# Mutations in a minibinder against a nucleotidyl transferase domain protein

The target was a polymerase nucleotidyl transferase domain-containing protein from Selenomonadaceae.

Target sequence: MLTIEEIKERVTPVLKAYDVKAAYLFGSYARGDATENSDVDIRVDSGNSSKLRGWAYGGLYLDLKEALDCELDLLTCLPKKDKPLSKYFLANLKKDEVQIYG

Starting binder sequence: MTLEELKEIPEDELAEALSKGKAKELKKYLEAVEKGDKELLISMYDEMVKNAKGREISLKDARKMVKLFFQNNFHYYN

Predicted starting complex, target first:
């Protein structure tokens, strides 16, 4: 099982290569209750990077997954806050997230 | 054909084509979009393969790549 510091170390070169503005850990790793079978949950803020256009987000996903050597859930867009289910997701996300890049 | 019309292509069919690297699956999408810009669809397929960088992609990973493309190119969260 990865530590948060190991996650930061492994993802930083990839995020830098794609000129990502910021990245945040969320979910079980951010809460401290991850197990060996937990996905790493990462949200990225692209900052309108010119290197994240078209299918490049798929490349980012694969490069991050390879660097972490585990299952990855990559969030690149936030749902609209006016939807009921999104409200709960967004509240938990903002409560739990840990900045790991930027 | 516009990018708006492209999002009517079933995401599972795009992911299947990507995971298999099969031109046959791309042709299926072209047939489904008769009035579409075939050059755009071929470019999408080429970019999918390019971003795989020669890696073998599971169907699960291909589905995530397709979802990320639609989320970030069709602005459906806005």
């Amino acid at each position: 099982m990865l530590t948060i510091e190991e996650i930061k170390e492994r993802v930083t070169p990839v995020l830098k290569a794609y000129d990502v503005k910021a990245a945040y850990l969320f979910g079980s790793y951010a809460r401290g209750d991850a197990t060996e079978n937990s996905d790493v949950d990462i949200r990225v803020d692209s900052g309108n990077s010119s290197k994240l256009r078209g299918w490049a987000y798929g490349g980012l996903y694969l490069d991050l997954k390879e660097a972490l050597d585990c299952e990855l859930d990559l969030l690149t867009c936030l749902p609209k806050k006016d939807k009921p289910l999104s409200k709960y997701f967004l509240a938990n996300l903002k409560k739990d997230e840990v900045q790991i890049y930027g | 054909m516009t990018l708006e019309e492209l999002k009517e292509i079933p995401e599972d069919e795009l992911a299947e084509a990507l995971s298999k690297g099969k031109a046959k699956e791309l042709k299926k999408y072209l047939e489904a979009v008769e009035k579409g810009d075939k050059e755009l669809l071929i470019s999408m397929y080429d970019e999918m393969v390019k971003n795989a960088k020669g890696r073998e992609i599971s169907l699960k990973d291909a589905r995530k790549m397709v979802k990320l493309f639609f989320q970030n190119n069709f602005h459906y969260y806005n």

All structures and outcomes here were computational predictions, and none was measured in a laboratory.

Round 1. E47Q, N51E and D61E together gave a predicted gain in affinity over the starting design. Binder Gln47 and Glu51 still lay against target Trp55, with Glu51 also covering Gly59. The longer binder Glu61 kept the salt bridge to target Lys65 and packing against Tyr61 and Leu62, but lost the hydrogen bond to Tyr61. These contacts did not explain the gain. All three mutations were carried forward.

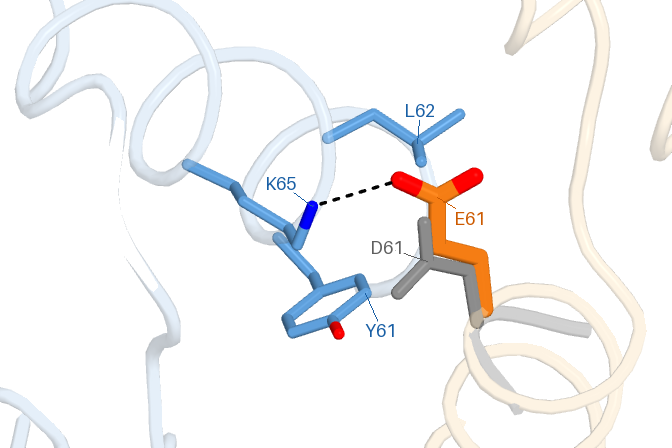
D61E is shown with the old side chain in gray, the new one in orange, and target Tyr61, Leu62 and Lys65 in blue. The close-ups each come from a single predicted structure, whose polar contacts are dashed; only those that persist from model to model count as bonds in the text.

Round 2. Following E11R and F69H, predicted affinity increased over the best design so far. Binder His69 preserved the phenylalanine's packing against target Gly54 and Trp55, and its polar ring added a hydrogen bond to the Gly54 backbone. Binder position 11 had no persistent target contact before or after. Both mutations were kept, although their effects could not be separated.

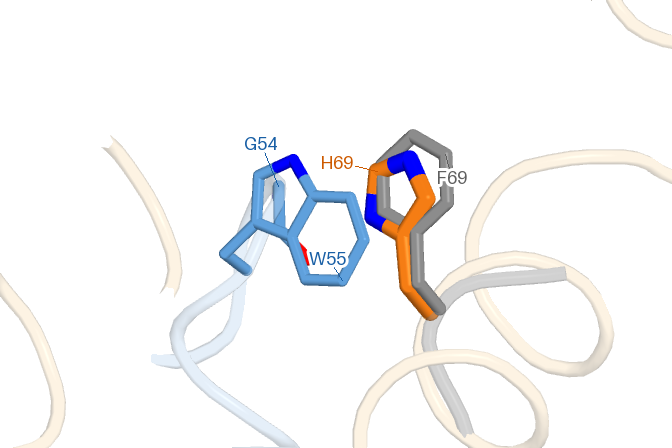
F69H is shown beside target Gly54 and Trp55.

Round 3. The E61W, L68W and N72M variant was expected to bind far more weakly than the best design so far, and it could not be placed reliably on the target. Binder Glu61 had paired with target Lys65, binder Asn72 had hydrogen-bonded to target Thr76, and binder Leu68 had nestled among target Tyr57, Tyr61, Leu74 and Thr76. Lost polar pairing or crowding by tryptophan may have been responsible. The mutations were discarded.

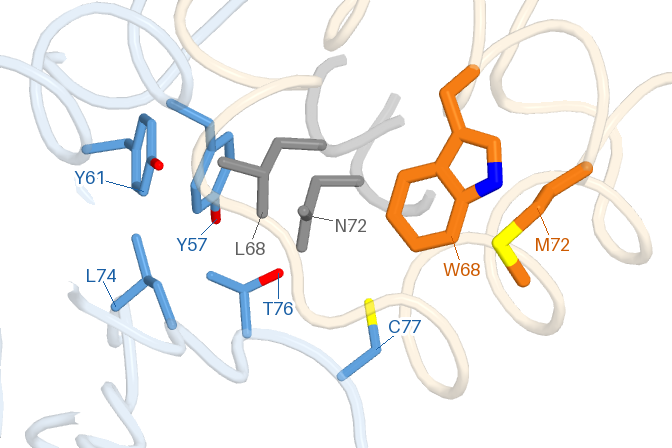
L68W and N72M are overlaid on the earlier pose, near target Tyr57, Tyr61, Leu74 and Thr76.

Round 4. With E51K, R55K and V66M, the modelled complex weakened greatly and had no well-defined arrangement. Binder Glu51 and Val66 had flanked target Trp55, while Arg55, in a binder loop, had formed salt bridges with target Asp63 and Glu66. The variant reversed a charge, replaced a guanidinium group and lengthened a hydrophobic side chain at once, leaving the cause unclear. It was dropped.

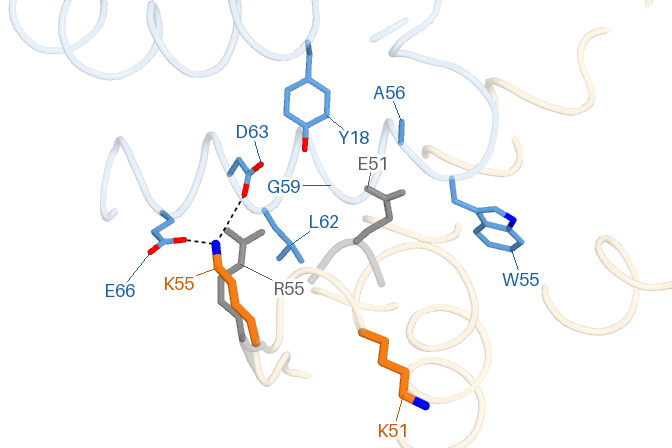
R55K and E51K are shown with target Trp55, Gly59, Leu62, Asp63 and Glu66.

Round 5. Relative to the best design so far, the E51Y, H69F and Y76F variant was predicted to bind about equally well. Binder Tyr51 extended its position's packing to target Ala56, whereas binder Phe69 gave up the hydrogen bond to target Gly54 but stayed against it and Trp55. Binder position 76 had no lasting target contact. None of the mutations was adopted.

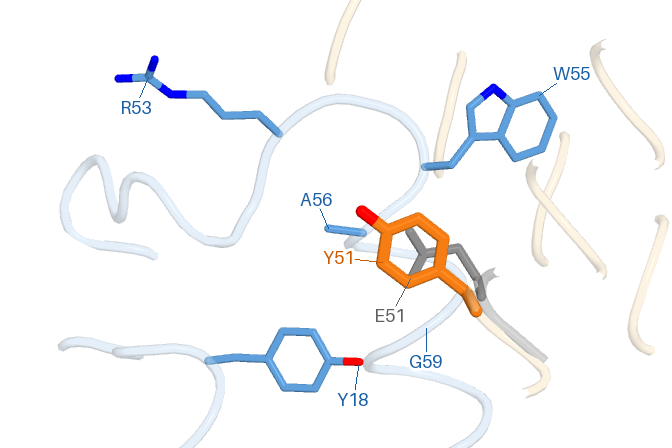
E51Y is shown with target Trp55, Ala56 and Gly59.

Round 6. Once M44E and I57R were introduced, the design became a much weaker binder in the prediction, with no dependable placement. Binder Met44, in helix 3, had rested on target Trp55, while binder Ile57 had made no regular target contact. A carboxylate plausibly suited the indole surface poorly, though I57R may have contributed. Both were rejected.

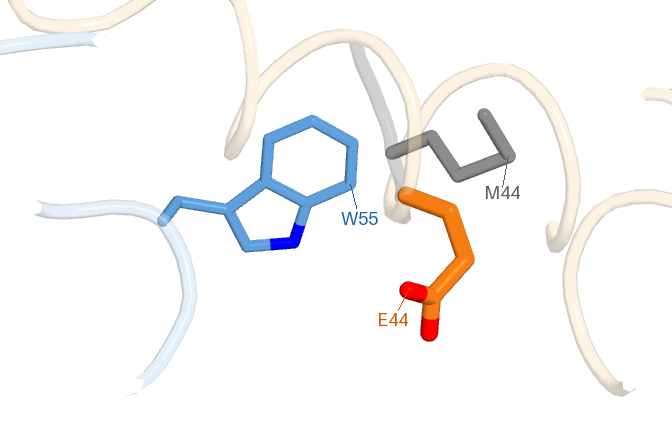
M44E is overlaid on the earlier pose beside target Trp55.

Round 7. R55E and Q71M gave a large predicted loss in affinity and left the binding geometry uncertain. Binder Gln71 had only grazed target Cys77, whereas binder Arg55 had paired with target Asp63 and Glu66. Repulsion between the new glutamate and those acids was therefore the likelier explanation. Neither mutation was kept.

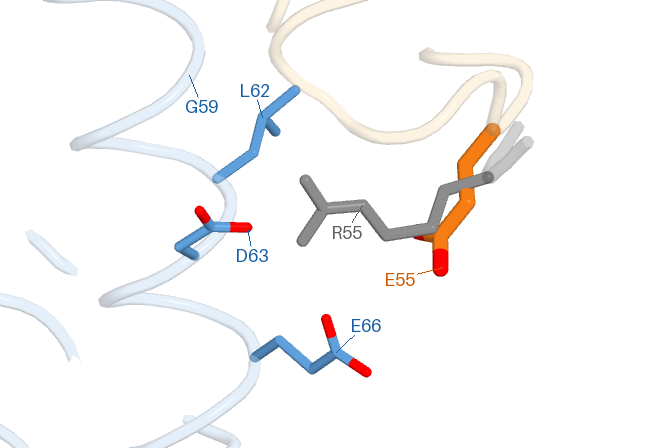
R55E is shown with target Leu62, Asp63 and Glu66.

Round 8. After K20N, E51I and L68Y, computed affinity fell far below that of the best design so far, and no reliable complex emerged. Binder Lys20 had lacked a stable target contact, and binder Glu51 had covered target Trp55 and Gly59. As in round 3, an aromatic replacement for binder Leu68 may have fitted poorly beside target Tyr57 and Tyr61, though neither round isolated it. The variant was set aside.

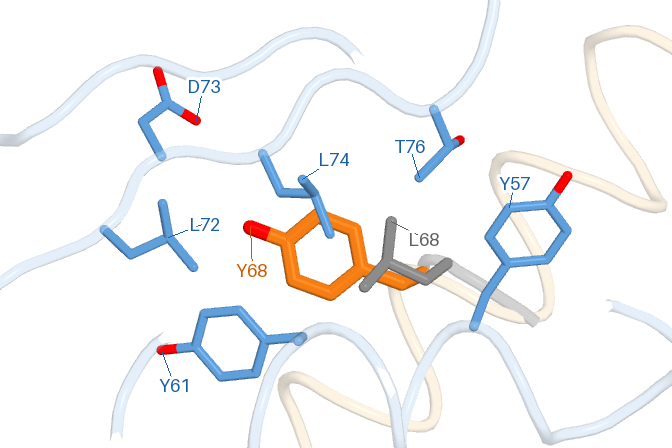
L68Y is shown among target Tyr57, Tyr61, Leu74 and Thr76.

Round 9. The M65I, H69M and Q71V variant was expected to bind more weakly than the best design so far. In binder helix 4, Met69 lost the hydrogen bond to target Gly54, Ile65 added contact with target Trp55, and Val71 settled against target Cys77. The binder shifted, and its Lys64 gained a hydrogen bond to the backbone of target Leu72. The added contacts apparently did not offset the other changes, and the mutations were dropped.

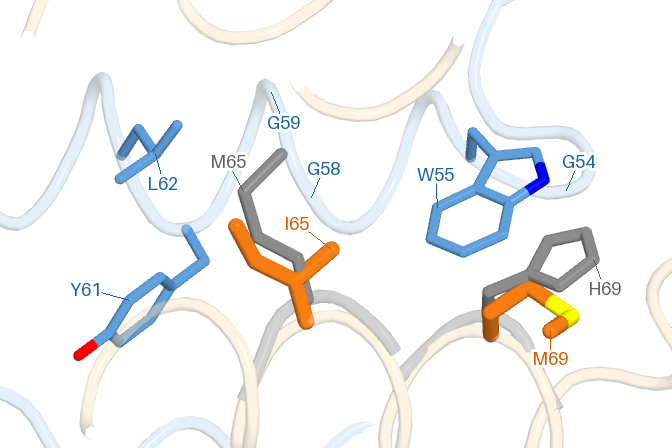
M65I and H69M are shown with target Gly54, Trp55, Gly58 and Leu62.

Round 10. Owing to K22E, R55K and Y76F, the modelled complex weakened. Binder Lys55 retained the salt bridges to target Asp63 and Glu66 but lost arginine's packing and backbone hydrogen bond with target Leu62. Binder Glu51 also lost contact with target Gly59. Binder positions 22 and 76 formed no consistent target contacts, suggesting that charge alone did not replace arginine here. The variant was not retained.

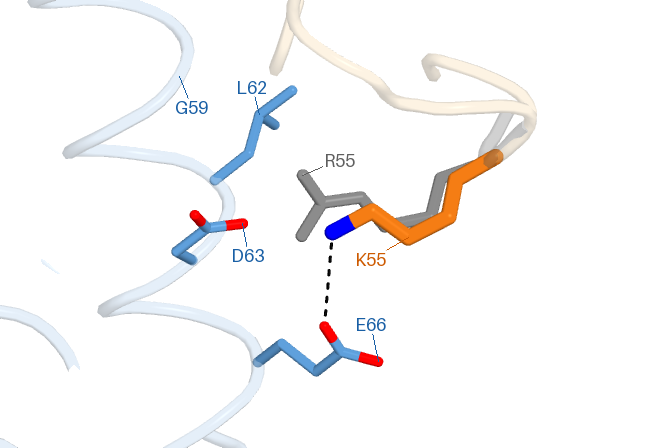
R55K is shown with target Gly59, Leu62, Asp63 and Glu66.

Round 11. Compared with the best design so far, the K20L and I57P variant was predicted to bind about the same. Neither position had steadily engaged the target before. Binder Leu20, in helix 1, now met target Pro79, and binder Pro57 brushed target Leu62. These nonpolar contacts brought no evident net benefit, and neither mutation was carried forward.

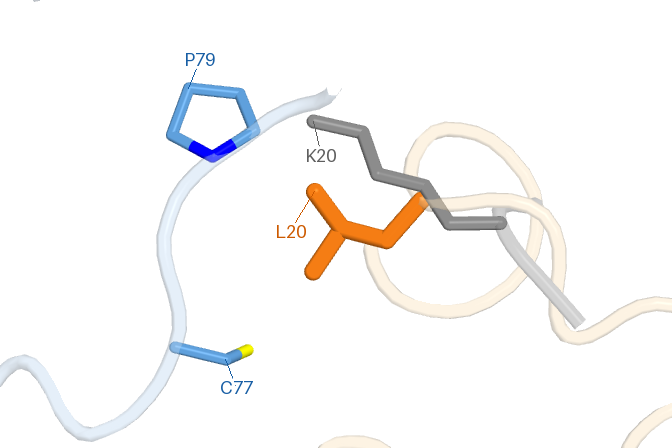
K20L is shown near target Cys77 and Pro79, with the old binder overlaid on the new pose.

Round 12. With R55H, E61F and Q71T in place, the design became a far weaker predicted binder whose position was unresolved. The mutations removed the binder charges that had paired with target Asp63, Glu66 and Lys65, which may have mattered more than altering the marginal contact between binder Gln71 and target Cys77. All three were discarded.

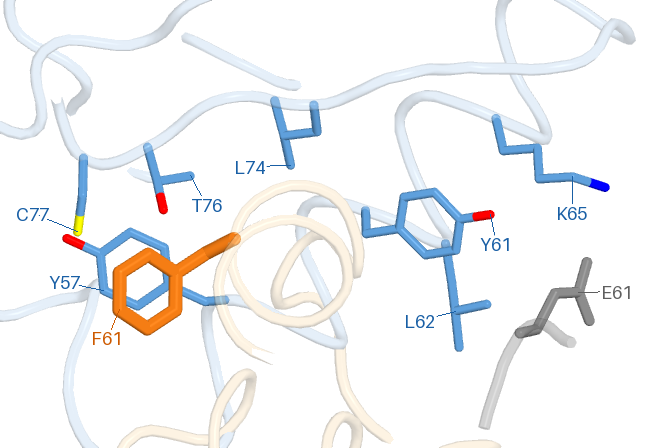
E61F is overlaid on the earlier pose near target Tyr61, Leu62 and Lys65.

Round 13. R55Y, I57Y and N72I produced a large loss in predicted affinity, with no trustworthy binding mode. Tyrosine lacked the charge that binder Arg55 had offered target Asp63 and Glu66, and isoleucine could not reproduce the hydrogen bond from binder Asn72 to target Thr76. Either loss, or added bulk at binder loop position 57, could have contributed. The variant was rejected.

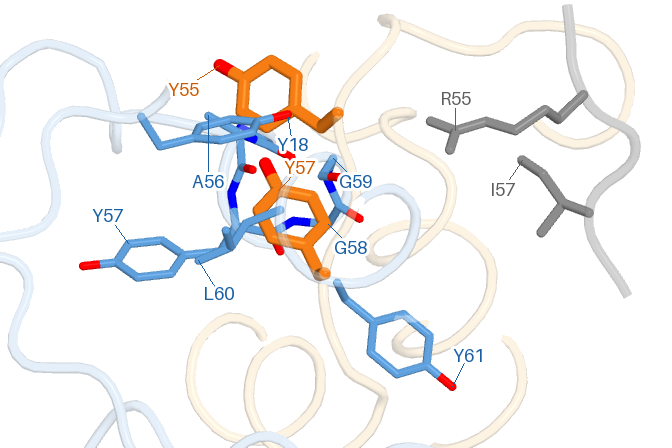
R55Y and I57Y are overlaid on the earlier pose, with target Tyr18 and Trp55 through Tyr61.

Round 14. Following P10V, E31D and H69F, computed affinity rose above that of the best design so far. Binder Phe69 stayed against target Gly54 and Trp55 without histidine's hydrogen bond, suggesting that the bond was dispensable. Binder Lys64 gained packing against target Leu74, while binder positions 10 and 31 had no sustained target contact. No single mutation could be credited, and all three were kept.

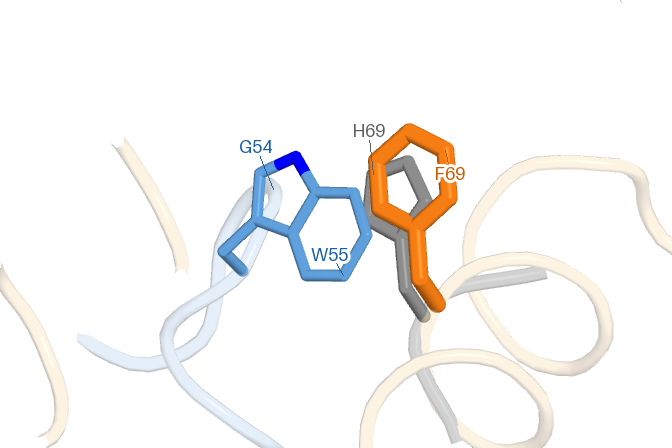
H69F is shown beside target Gly54 and Trp55.

Round 15. The E13Y, M44F and I57P variant was expected to bind more strongly than the best design so far. Binder Phe44 took over methionine's contact with target Trp55, where an aromatic ring may have matched the indole better. Binder Tyr13 and Pro57 made no persistent target contact, although indirect effects were possible. The gain came even though binder Arg55 lost its contacts with target Leu62 and Asp63. All three mutations were adopted.

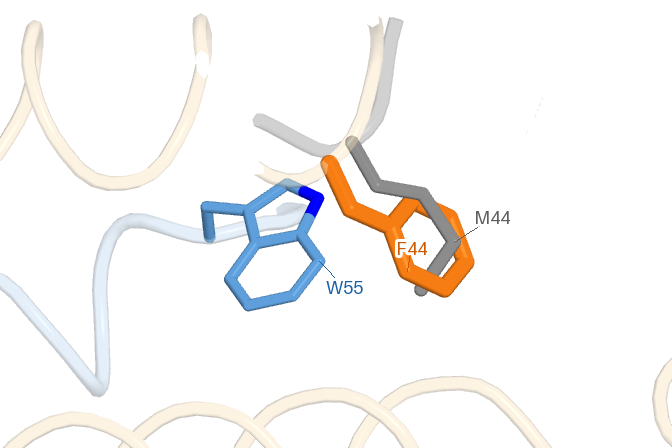
M44F is shown beside target Trp55.

Round 16. With E51K, L59Y and Y77L, the modelled complex stayed about as strong as before. Binder Lys51 kept contact with target Trp55 and Gly59 and added Ala56. Binder Leu77 exchanged tyrosine's packing against target Cys77 and Leu78 for a glancing contact with Lys80, and binder position 59 remained unengaged. The changes may have been minor or mutually offsetting, and none was kept.

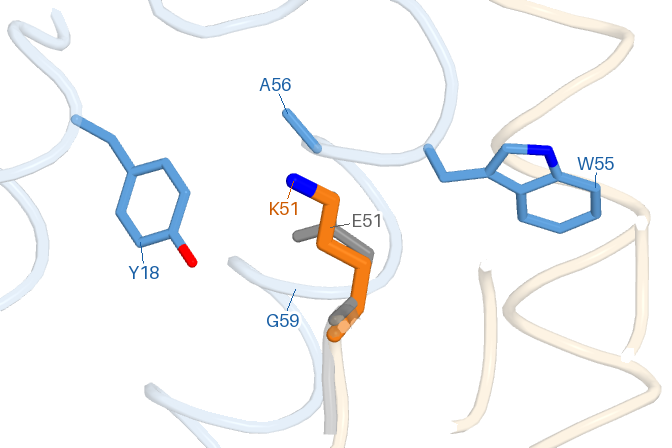
E51K is shown with target Trp55, Ala56 and Gly59.

The best design overall came from round 15 and was predicted, with a confidently modelled interface, to bind far better than the start. It carried P10V, E11R, E13Y, E31D, M44F, E47Q, N51E, I57P and D61E.

Final binder sequence: MTLEELKEIVRDYLAEALSKGKAKELKKYLDAVEKGDKELLISFYDQMVKEAKGREPSLKEARKMVKLFFQNNFHYYN

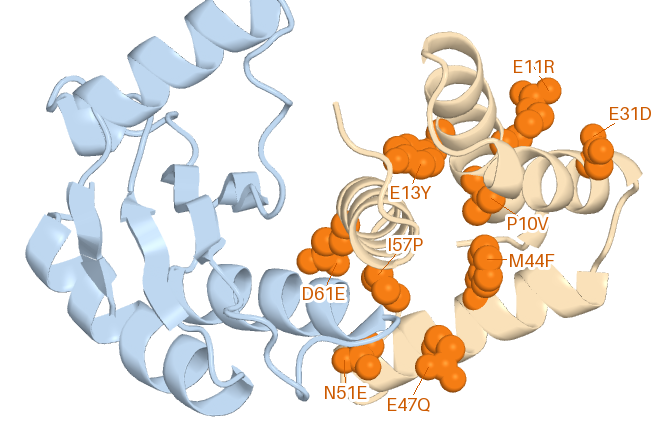
The final complex is shown with the target in pale blue, the binder in pale orange, and side chains differing from the start as orange spheres.

Overall, the predictions favored a largely hydrophobic enclosure for target Trp55, formed by binder Phe44, Gln47, Met48, Glu51, Val66 and Phe69. Binder position 69 accepted phenylalanine or histidine, and position 51 accommodated glutamate, tyrosine or, in one of two settings, lysine. Along helix 4, the favored designs kept aliphatic Met65 against target Gly58 and Leu62, and Leu68 against target Tyr57, Tyr61 and Thr76. Binder Tyr77 covered target Cys77 and Leu78.

Around this core, the predictions favored complementary polar groups. Binder Lys53, Lys60 and Glu61 paired with target Asp63, Glu71 and Lys65, respectively, while binder Asn72 and Asn73 hydrogen-bonded to target Thr76 and the Gly54 backbone. Disfavored binders carried an acid at position 44, large aromatics at 61 or 68, nonpolar residues at 72, or any tested replacement for Arg55, although that arginine was no longer a main contact in the final design. Each of these cautions rested on mutations made in combination.